# Redesigning a nanobody against a DUF59 domain-containing protein

The target is a DUF59 domain-containing protein from Bacteroidota: MIEPKSDIEKDILLALQQVFDPEIPVNIYELGLIYGLEVDKANNVLVTMTLTSPNCPAADQLVEDVKSAVEDVPKVADVDIKIVFEPEWSMKMMSEAALLELGML

Starting nanobody, numbered sequentially rather than by an antibody scheme: QVKLQESGGGLVQPGESLTLSCAVSVRSFEILILGWYRQAPGKQREMVASINNVGRTTYLDSVKGRFTVSRDNTKNTVKLQMNSLKPEDTAIYYCNALLPSGDELSSYWGQGTQVTVSS

Computed backbone of the complex, before any changes:
């Protein structure tokens, strides 16, 4: 799980916790979809994330939801979302809270 | 290898109730995470209710107190009781099952059943 190093990163990660996967009833942060978060000196944000399936038909909508959620964070300038498929997502990437929510603990 | 079939949709007046049922054909029903999703025209599909293998439930905020999800592990069914229906609840309702296997989580969908609440 990505941990915040600054107040703006904390606010971004809290915003990401409001975005839910279209098929799994868990927010994308607790689901382990966020692989990286980079904020530059001008507060431009790059979110590196994956999908639970590489062929998810709702992928474009999820990306737009992520971008909108991060853009709404105070002081954030430009937002870019980078989708990657390495490492491949699996249940091992879920937080303990998410696993408990799904009944897997 | 999970097959789902929804039933119980229909046309109702505001304030009325409906019960949706989903028959699930699977080897190990008890390990599934089950849910009801809905999609209105021009909107993205949204989670309505989820029930895990030990009966813990989660609900969309707008349906809390009105909708109840339940499961019957002997009949391999999941149900959604929908009370105090509103026109905003009009949608196609889909049953979903998540099947854990090793490190993988597979998702299966039913065909959907239409719920229409007259305006």
């Amino acid at each position: 799980m990505i941990e915040p190093k600054s107040d703006i990163e904390k606010d971004i990660l809290l915003a990401l916790q409001q975005v839910f996967d279209p098929e799994i009833p868990v927010n994308i942060y607790e689901l382990g979809l966020i692989y990286g978060l980079e904020v530059d000196k001008a507060n431009n944000v790059l979110v590196t994330m994956t999908l639970t399936s590489p062929n998810c038909p709702a992928a474009d909508q999820l990306v737009e939801d992520v971008k909108s959620a991060v853009e709404d964070v105070p002081k954030v300038a430009d937002v870019d979302i980078k989708i990657v498929f390495e490492p491949e997502w699996s249940m091992k990437m879920m937080s303990e809270a998410a696993l408990l929510e799904l009944g897997m603990l | 290898q999970v097959k789902l079939q929804e039933s119980g949709g229909g046309l109702v007046q505001p304030g009325e109730s409906l019960t949706l049922s989903c028959a699930v054909s699977v080897r190990s029903f008890e390990i599934l995470i089950l849910g009801w999703y809905r999609q209105a025209p021009g909107k993205q599909r949204e989670m309505v209710a989820s029930i895990n293998n030990v009966g813990r439930t989660t609900y969309l905020d707008s349906v809390k107190g009105r909708f109840t999800v339940s499961r019957d592990n002997t009949k391999n069914t999941v149900k959604l009781q929908m009370n105090s229906l509103k026109p905003e609840d009009t949608a196609i309702y889909y049953c979903n099952a998540l099947l854990p296997s090793g490190d993988e989580l597979s998702s299966y969908w039913g065909q959907g059943t239409q719920v229409t609440v007259s305006s």

All structures and binding outcomes here are computed, not measured.

## Round 1

With leucine in place of Glu104 in CDR3, the nanobody scores about level with the starting design, which remains the parent sequence. Either side chain only grazes the target's Met91, so its charge seems to matter little here. The binder's Ser107 loses its hydrogen bond to target Glu23.

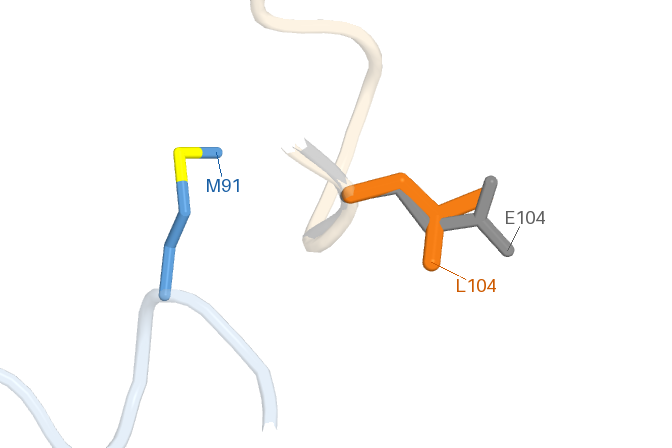
Leucine in place of Glu104 near Met91, with the old side chain gray, the new one orange and target residues blue. In every panel, a dashed line is a polar contact in that particular model; the discussion ignores those that don't recur across predictions.

## Round 2

Threonine in place of Asn53 in CDR2 is predicted to bind far more tightly and is carried forward. Both residues hydrogen-bond to the backbone of target Gly103, and threonine actually makes less contact otherwise. The contacts do not explain the gain, though a branched, less flexible side chain may hold that bond more economically.

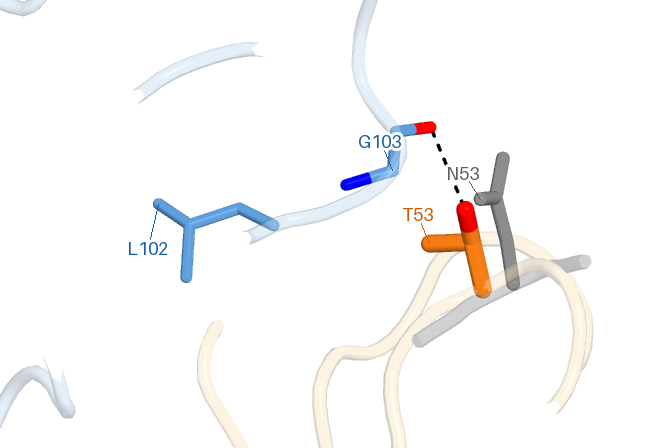
Threonine in place of Asn53, with target Leu102 and Gly103.

## Round 3

CDR3 takes alanine in place of Pro100, leucine in place of Glu104 and alanine in place of Ser107. The variant scores below the parent sequence. Proline touches the target's Met91 and Met104, whereas alanine reaches only Met91. Ala107 lacks the hydroxyl that bonded to target Glu23, although the binder's Trp109 gains a bond there.

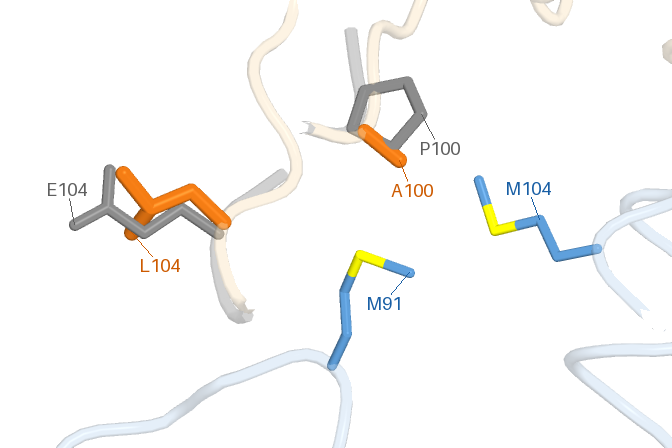
Alanine in place of Pro100 and leucine in place of Glu104, with target Met91 and Met104.

## Round 4

Alone, alanine in place of Pro100 is predicted to bind more weakly than the parent sequence. Contact with target Met104 again disappears, and the binder's Tyr37 no longer rests against target Glu23. In this loop, proline's ring probably supplies nonpolar surface that a methyl group cannot match.

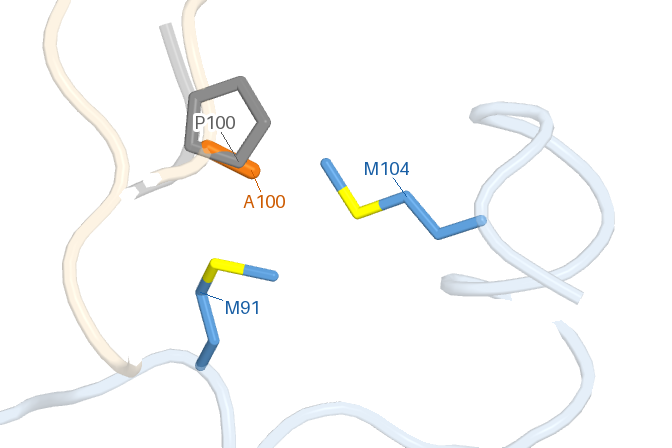
Alanine in place of Pro100, with target Met91 and Met104.

## Round 5

This round combines valine in place of Ile33 in CDR1, isoleucine in place of Thr53, alanine in place of Pro100 and leucine in place of Glu104. It scores below the parent sequence. Val33 still meets target Leu102, but Ile53 has no hydroxyl for the target's Gly103 backbone, and Ala100 loses lasting contact. Any of these losses could contribute.

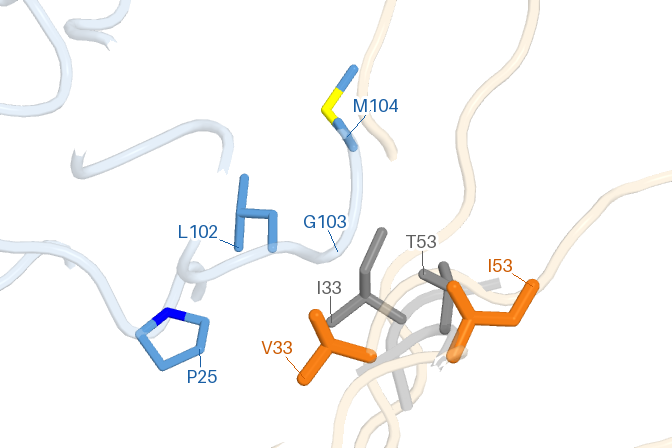
Valine in place of Ile33 and isoleucine in place of Thr53, with target Pro25, Leu102, Gly103 and Met104.

## Round 6

Predicted binding is far weaker with arginine in place of Ile33, threonine in place of Asn52 in CDR2 and glycine in place of Ser107. No reliable complex emerges. Arginine would bring charge against the target's nonpolar Leu102, while the other mutations remove side chains that bonded to its Glu101 backbone and Glu23.

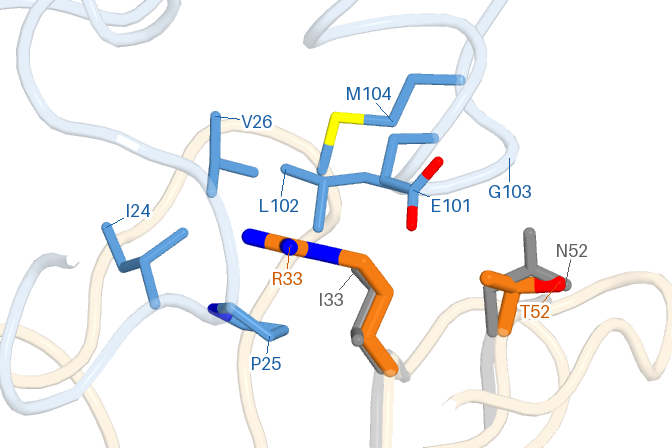
Threonine in place of Asn52 and arginine in place of Ile33, laid onto the earlier pose near target Pro25, Glu101 and Leu102.

## Round 7

Valine in place of Ile33 joins three CDR3 mutations: valine in place of Leu98, leucine in place of Glu104 and tyrosine in place of Ser106. The result scores above the parent sequence and replaces it. The valines keep their predecessors' contacts with target Leu102 and Ile24, respectively. Leu104 skims target Trp89, Ser90 and Met91, while Tyr106 stays clear. The binder's Leu105 regains target Met104, so smaller neighbors may let it settle, though no single mutation can be credited.

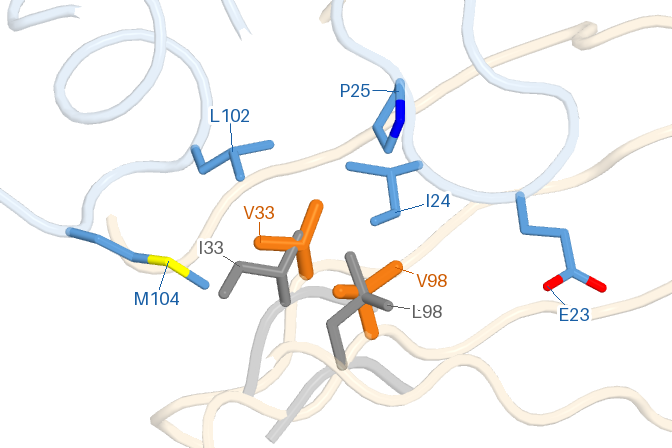
Valines in place of Leu98 and Ile33, with target Ile24, Pro25, Leu102 and Met104.

## Round 8

With tryptophan in place of Ser50 in CDR2, glutamate in place of Asn52 and isoleucine in place of Asp103 in CDR3, the design scores far below the parent sequence. Its placement becomes uncertain. Tryptophan may crowd target Pro25, glutamate cannot donate asparagine's hydrogen bond to the target's Glu101 backbone, and isoleucine cannot form aspartate's salt bridge with target Lys92.

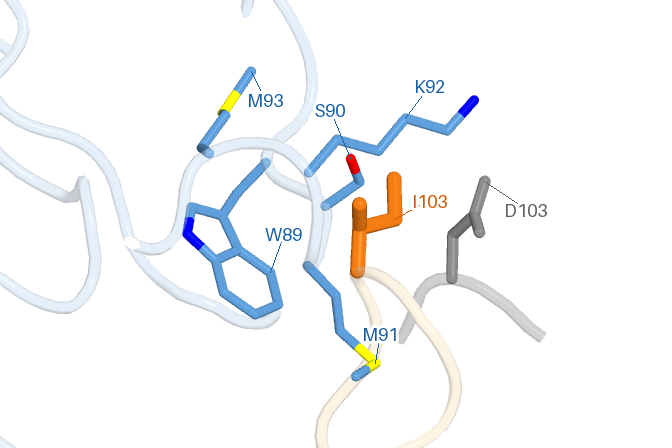
Isoleucine in place of Asp103, laid onto the earlier pose beside target Met91 and Lys92.

## Round 9

Here the nanobody carries leucine in place of Val33, isoleucine in place of Val98, glutamate in place of Asp103 and glutamate in place of Leu104. It is predicted to bind far more weakly. The larger nonpolar residues still touch target Leu102 and Ile24, and Glu103 preserves the salt bridge to target Lys92. Glu104, however, now approaches the target's Glu88. Repulsion may contribute, but the neutral result of round 1 argues against blaming it alone.

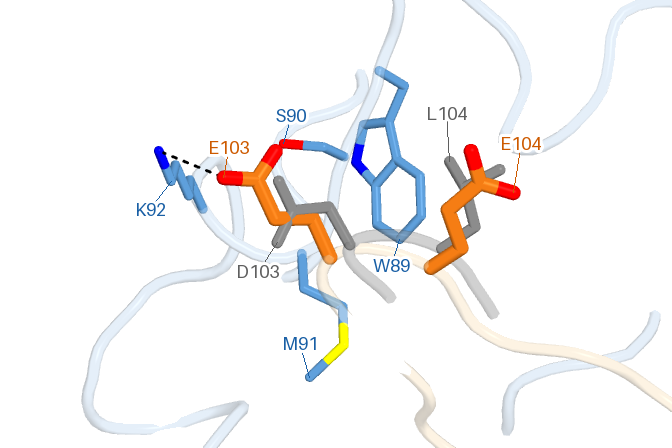
Glutamates in place of Asp103 and Leu104, with target Trp89, Ser90, Met91 and Lys92.

## Round 10

Alanine in place of Leu105 in CDR3 scores far below the parent sequence. Leucine nestles among the target's Ile24, Trp89, Met91 and Met104, and without it no dependable pose is found. Because this mutation stands alone, it strongly suggests that Leu105 is a hydrophobic anchor.

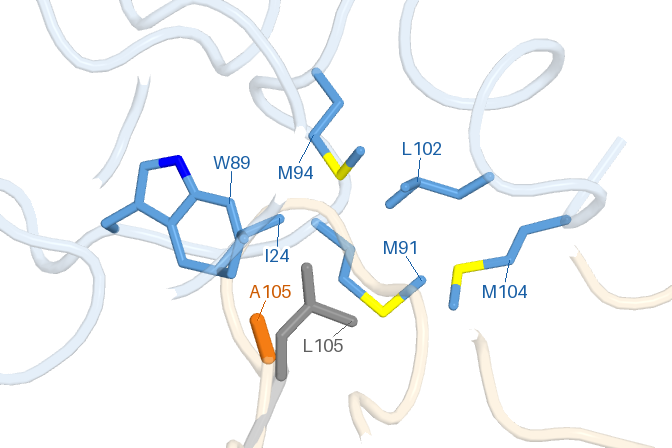
Alanine in place of Leu105, laid onto the earlier pose among target Ile24, Trp89, Met91 and Met104.

## Round 11

CDR2 receives arginine in place of Ser50 and phenylalanine in place of Arg56, while CDR3 receives threonine in place of Pro100 and tryptophan in place of Asp103. Predicted binding is far weaker. Arg50 gains a salt bridge to target Glu101, which Phe56 no longer brushes, and Thr100 keeps proline's methionine contacts. Trp103 forfeits the salt bridge to target Lys92. That loss, or the cost of accommodating bulky residues, may outweigh the gains.

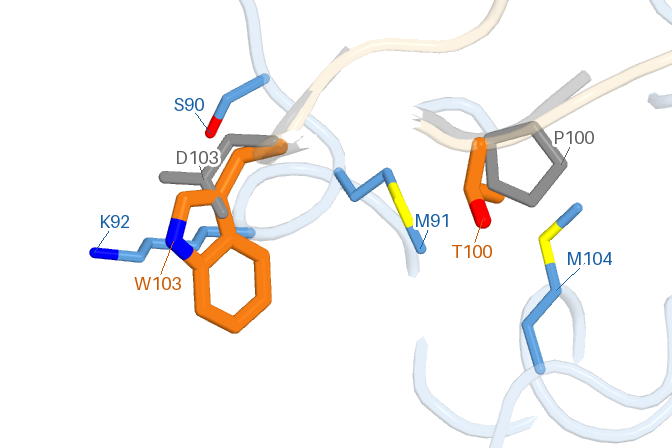
Tryptophan in place of Asp103 and threonine in place of Pro100, with target Met91, Lys92 and Met104.

## Round 12

Tyrosine in place of Asn96, glutamine in place of Leu104 and isoleucine in place of Leu105, all in CDR3, together score far below the parent sequence. The binding arrangement cannot be modelled reliably. Isoleucine branches closer to the backbone than leucine and may fit the hydrophobic pocket poorly, but tyrosine could also crowd target Glu23, which Asn96 only skirted.

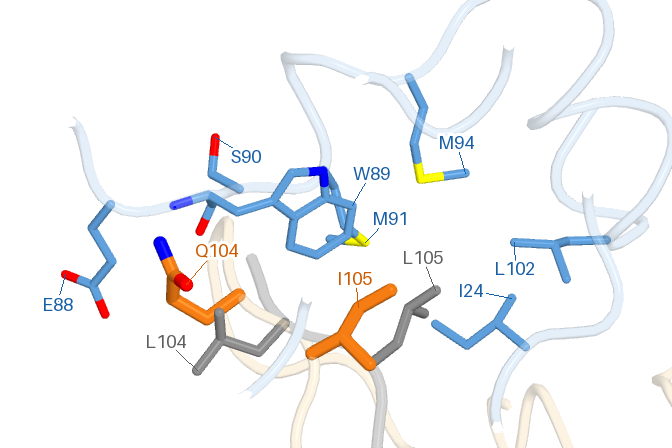
Isoleucine in place of Leu105 and glutamine in place of Leu104, with target Ile24, Trp89, Met91 and Met94.

## Round 13

The mutations are phenylalanine in place of Asn52, alanine in place of Thr53, serine in place of Gly102 in CDR3 and aspartate in place of Ser107. This variant is predicted to bind far more weakly. It adopts a different pose, with Phe52 near target Glu38 and Leu46, and Asp107 paired with target Lys41. Losing CDR2's hydrogen-bonding side chains and putting an acid beside target Glu23 plausibly disfavor the original site.

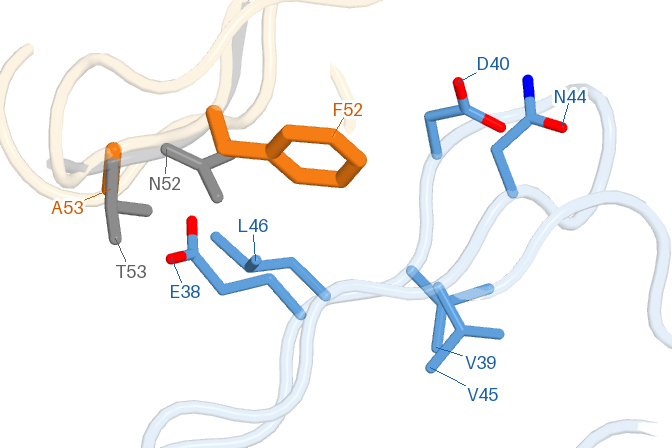
Phenylalanine in place of Asn52 and alanine in place of Thr53, with the old binder laid onto the new pose near target Glu38, Asp40 and Leu46.

## Round 14

A design with leucine in place of Thr53, glycine in place of Asp103 and arginine in place of Leu104 scores far below the parent sequence. Arg104 forms a salt bridge with target Glu88, but Leu53 drops the bond to target Gly103, and Gly103 of the binder cannot pair with target Lys92. Hydrophobic contacts from the binder's Val98, Pro100 and Leu105 also thin out, and the new charge pair apparently cannot compensate.

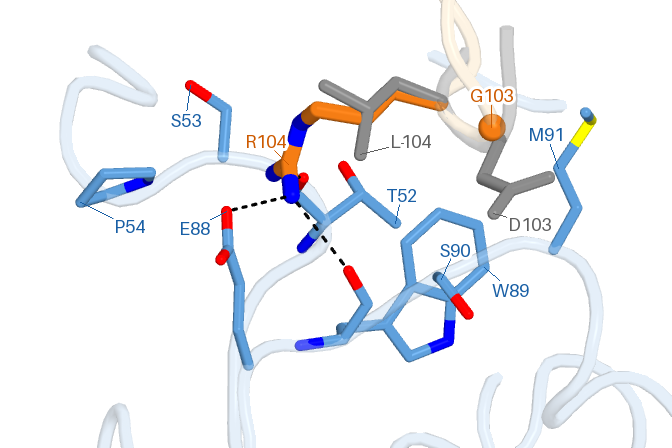
Arginine in place of Leu104 and glycine in place of Asp103, with target Glu88, Trp89 and Met91.

## Round 15

CDR3 takes alanine in place of Pro100, alanine in place of Ser101 and aspartate in place of Gly102. The variant is predicted to bind more tightly and becomes the parent sequence. Unlike in round 4, Ala100 reaches both Met91 and Met104 of the target. Ala101 and Asp102 make no lasting contact, so the interface does not explain the gain. The altered loop may simply adopt its bound shape more readily.

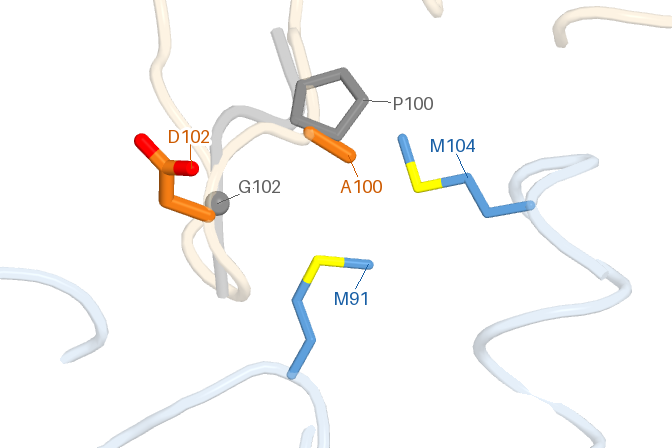
Alanine in place of Pro100 and aspartate in place of Gly102, with target Met91 and Met104.

## Round 16

Tryptophan in place of Val33, asparagine in place of Arg56, methionine in place of Leu105 and tyrosine in place of Ser107 together score far below the parent sequence. No trustworthy pose results. The aromatic rings may crowd target Leu102 and Glu23, where smaller residues sat, and flexible methionine may be a poorer anchor than leucine.

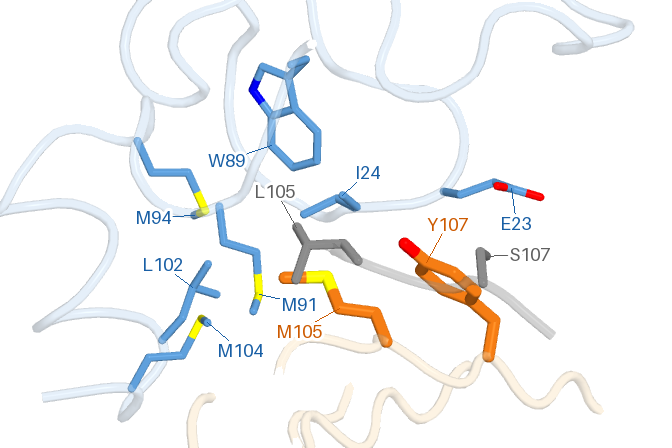
Methionine in place of Leu105 and tyrosine in place of Ser107, with target Glu23, Ile24, Trp89 and Met91.

## Round 17

With isoleucine in place of each of Val33, Thr53 and Val98, the nanobody is predicted to bind more weakly than the parent sequence. Ile33 and Ile98 retain contact with target Leu102 and Ile24, but Ile53 touches target Gly103 without hydrogen-bonding to it. The binder's Leu105 also loses target Met104, consistent with larger neighbors displacing it.

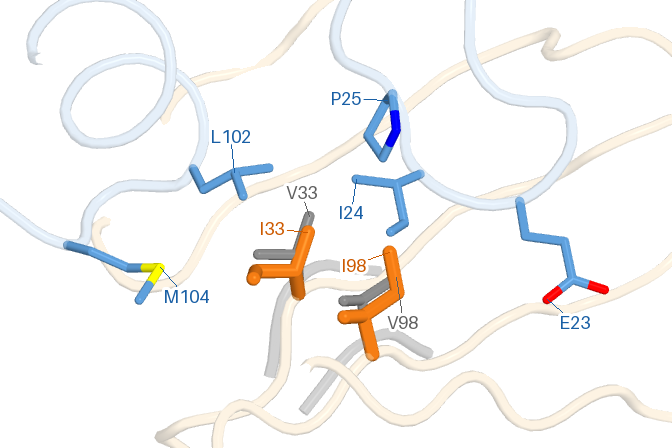
Isoleucines in place of Val98 and Val33, with target Ile24, Pro25, Leu102 and Met104.

## What this target wants from a binder

The best design carries the mutations of rounds 2, 7 and 15, and is predicted to bind far more tightly than the starting nanobody, with a confidently modelled interface: QVKLQESGGGLVQPGESLTLSCAVSVRSFEILVLGWYRQAPGKQREMVASINTVGRTTYLDSVKGRFTVSRDNTKNTVKLQMNSLKPEDTAIYYCNAVLAADDLLYSYWGQGTQVTVSS

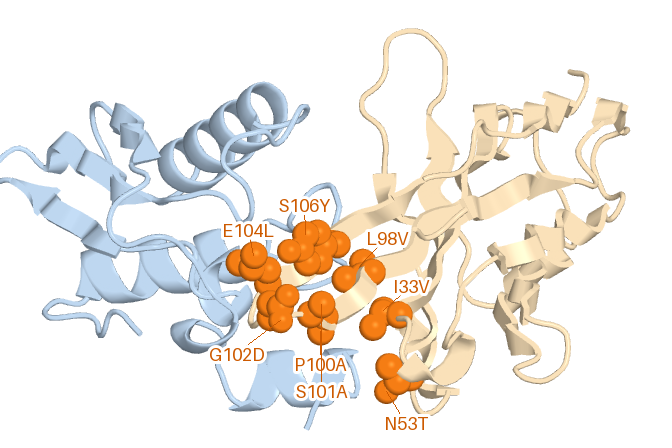
The final complex, with the target pale blue, the binder pale orange and side chains that differ from the start as orange spheres.

The predictions favor leucine at binder position 105, among the target's Ile24, Trp89, Met91, Met94 and Met104. Compact nonpolar residues suit the surrounding surface: Val33 against target Leu102, Val98 against target Ile24, and either proline or alanine at position 100, depending on the rest of the loop.

Around this core, they favor small polar side chains. The binder's Asn52 and Thr53 bond to the target backbone at Glu101 and Gly103, while Ser50 fits against target Pro25. Binder Ser107 and the framework residues Arg45 and Trp109 engage target Glu23. Binder Asp103 makes a backbone-to-backbone bond with target Met91, although its earlier salt bridge to Lys92 is absent from the final model.

The predictions disfavor shrinking Leu105. More tentatively, since these mutations came in groups, they disfavor nonpolar residues at binder position 53, bulky ones at 33, 50 and 107, and replacing Asn52 or Asp103. New salt bridges do not rescue the variants that give up established contacts.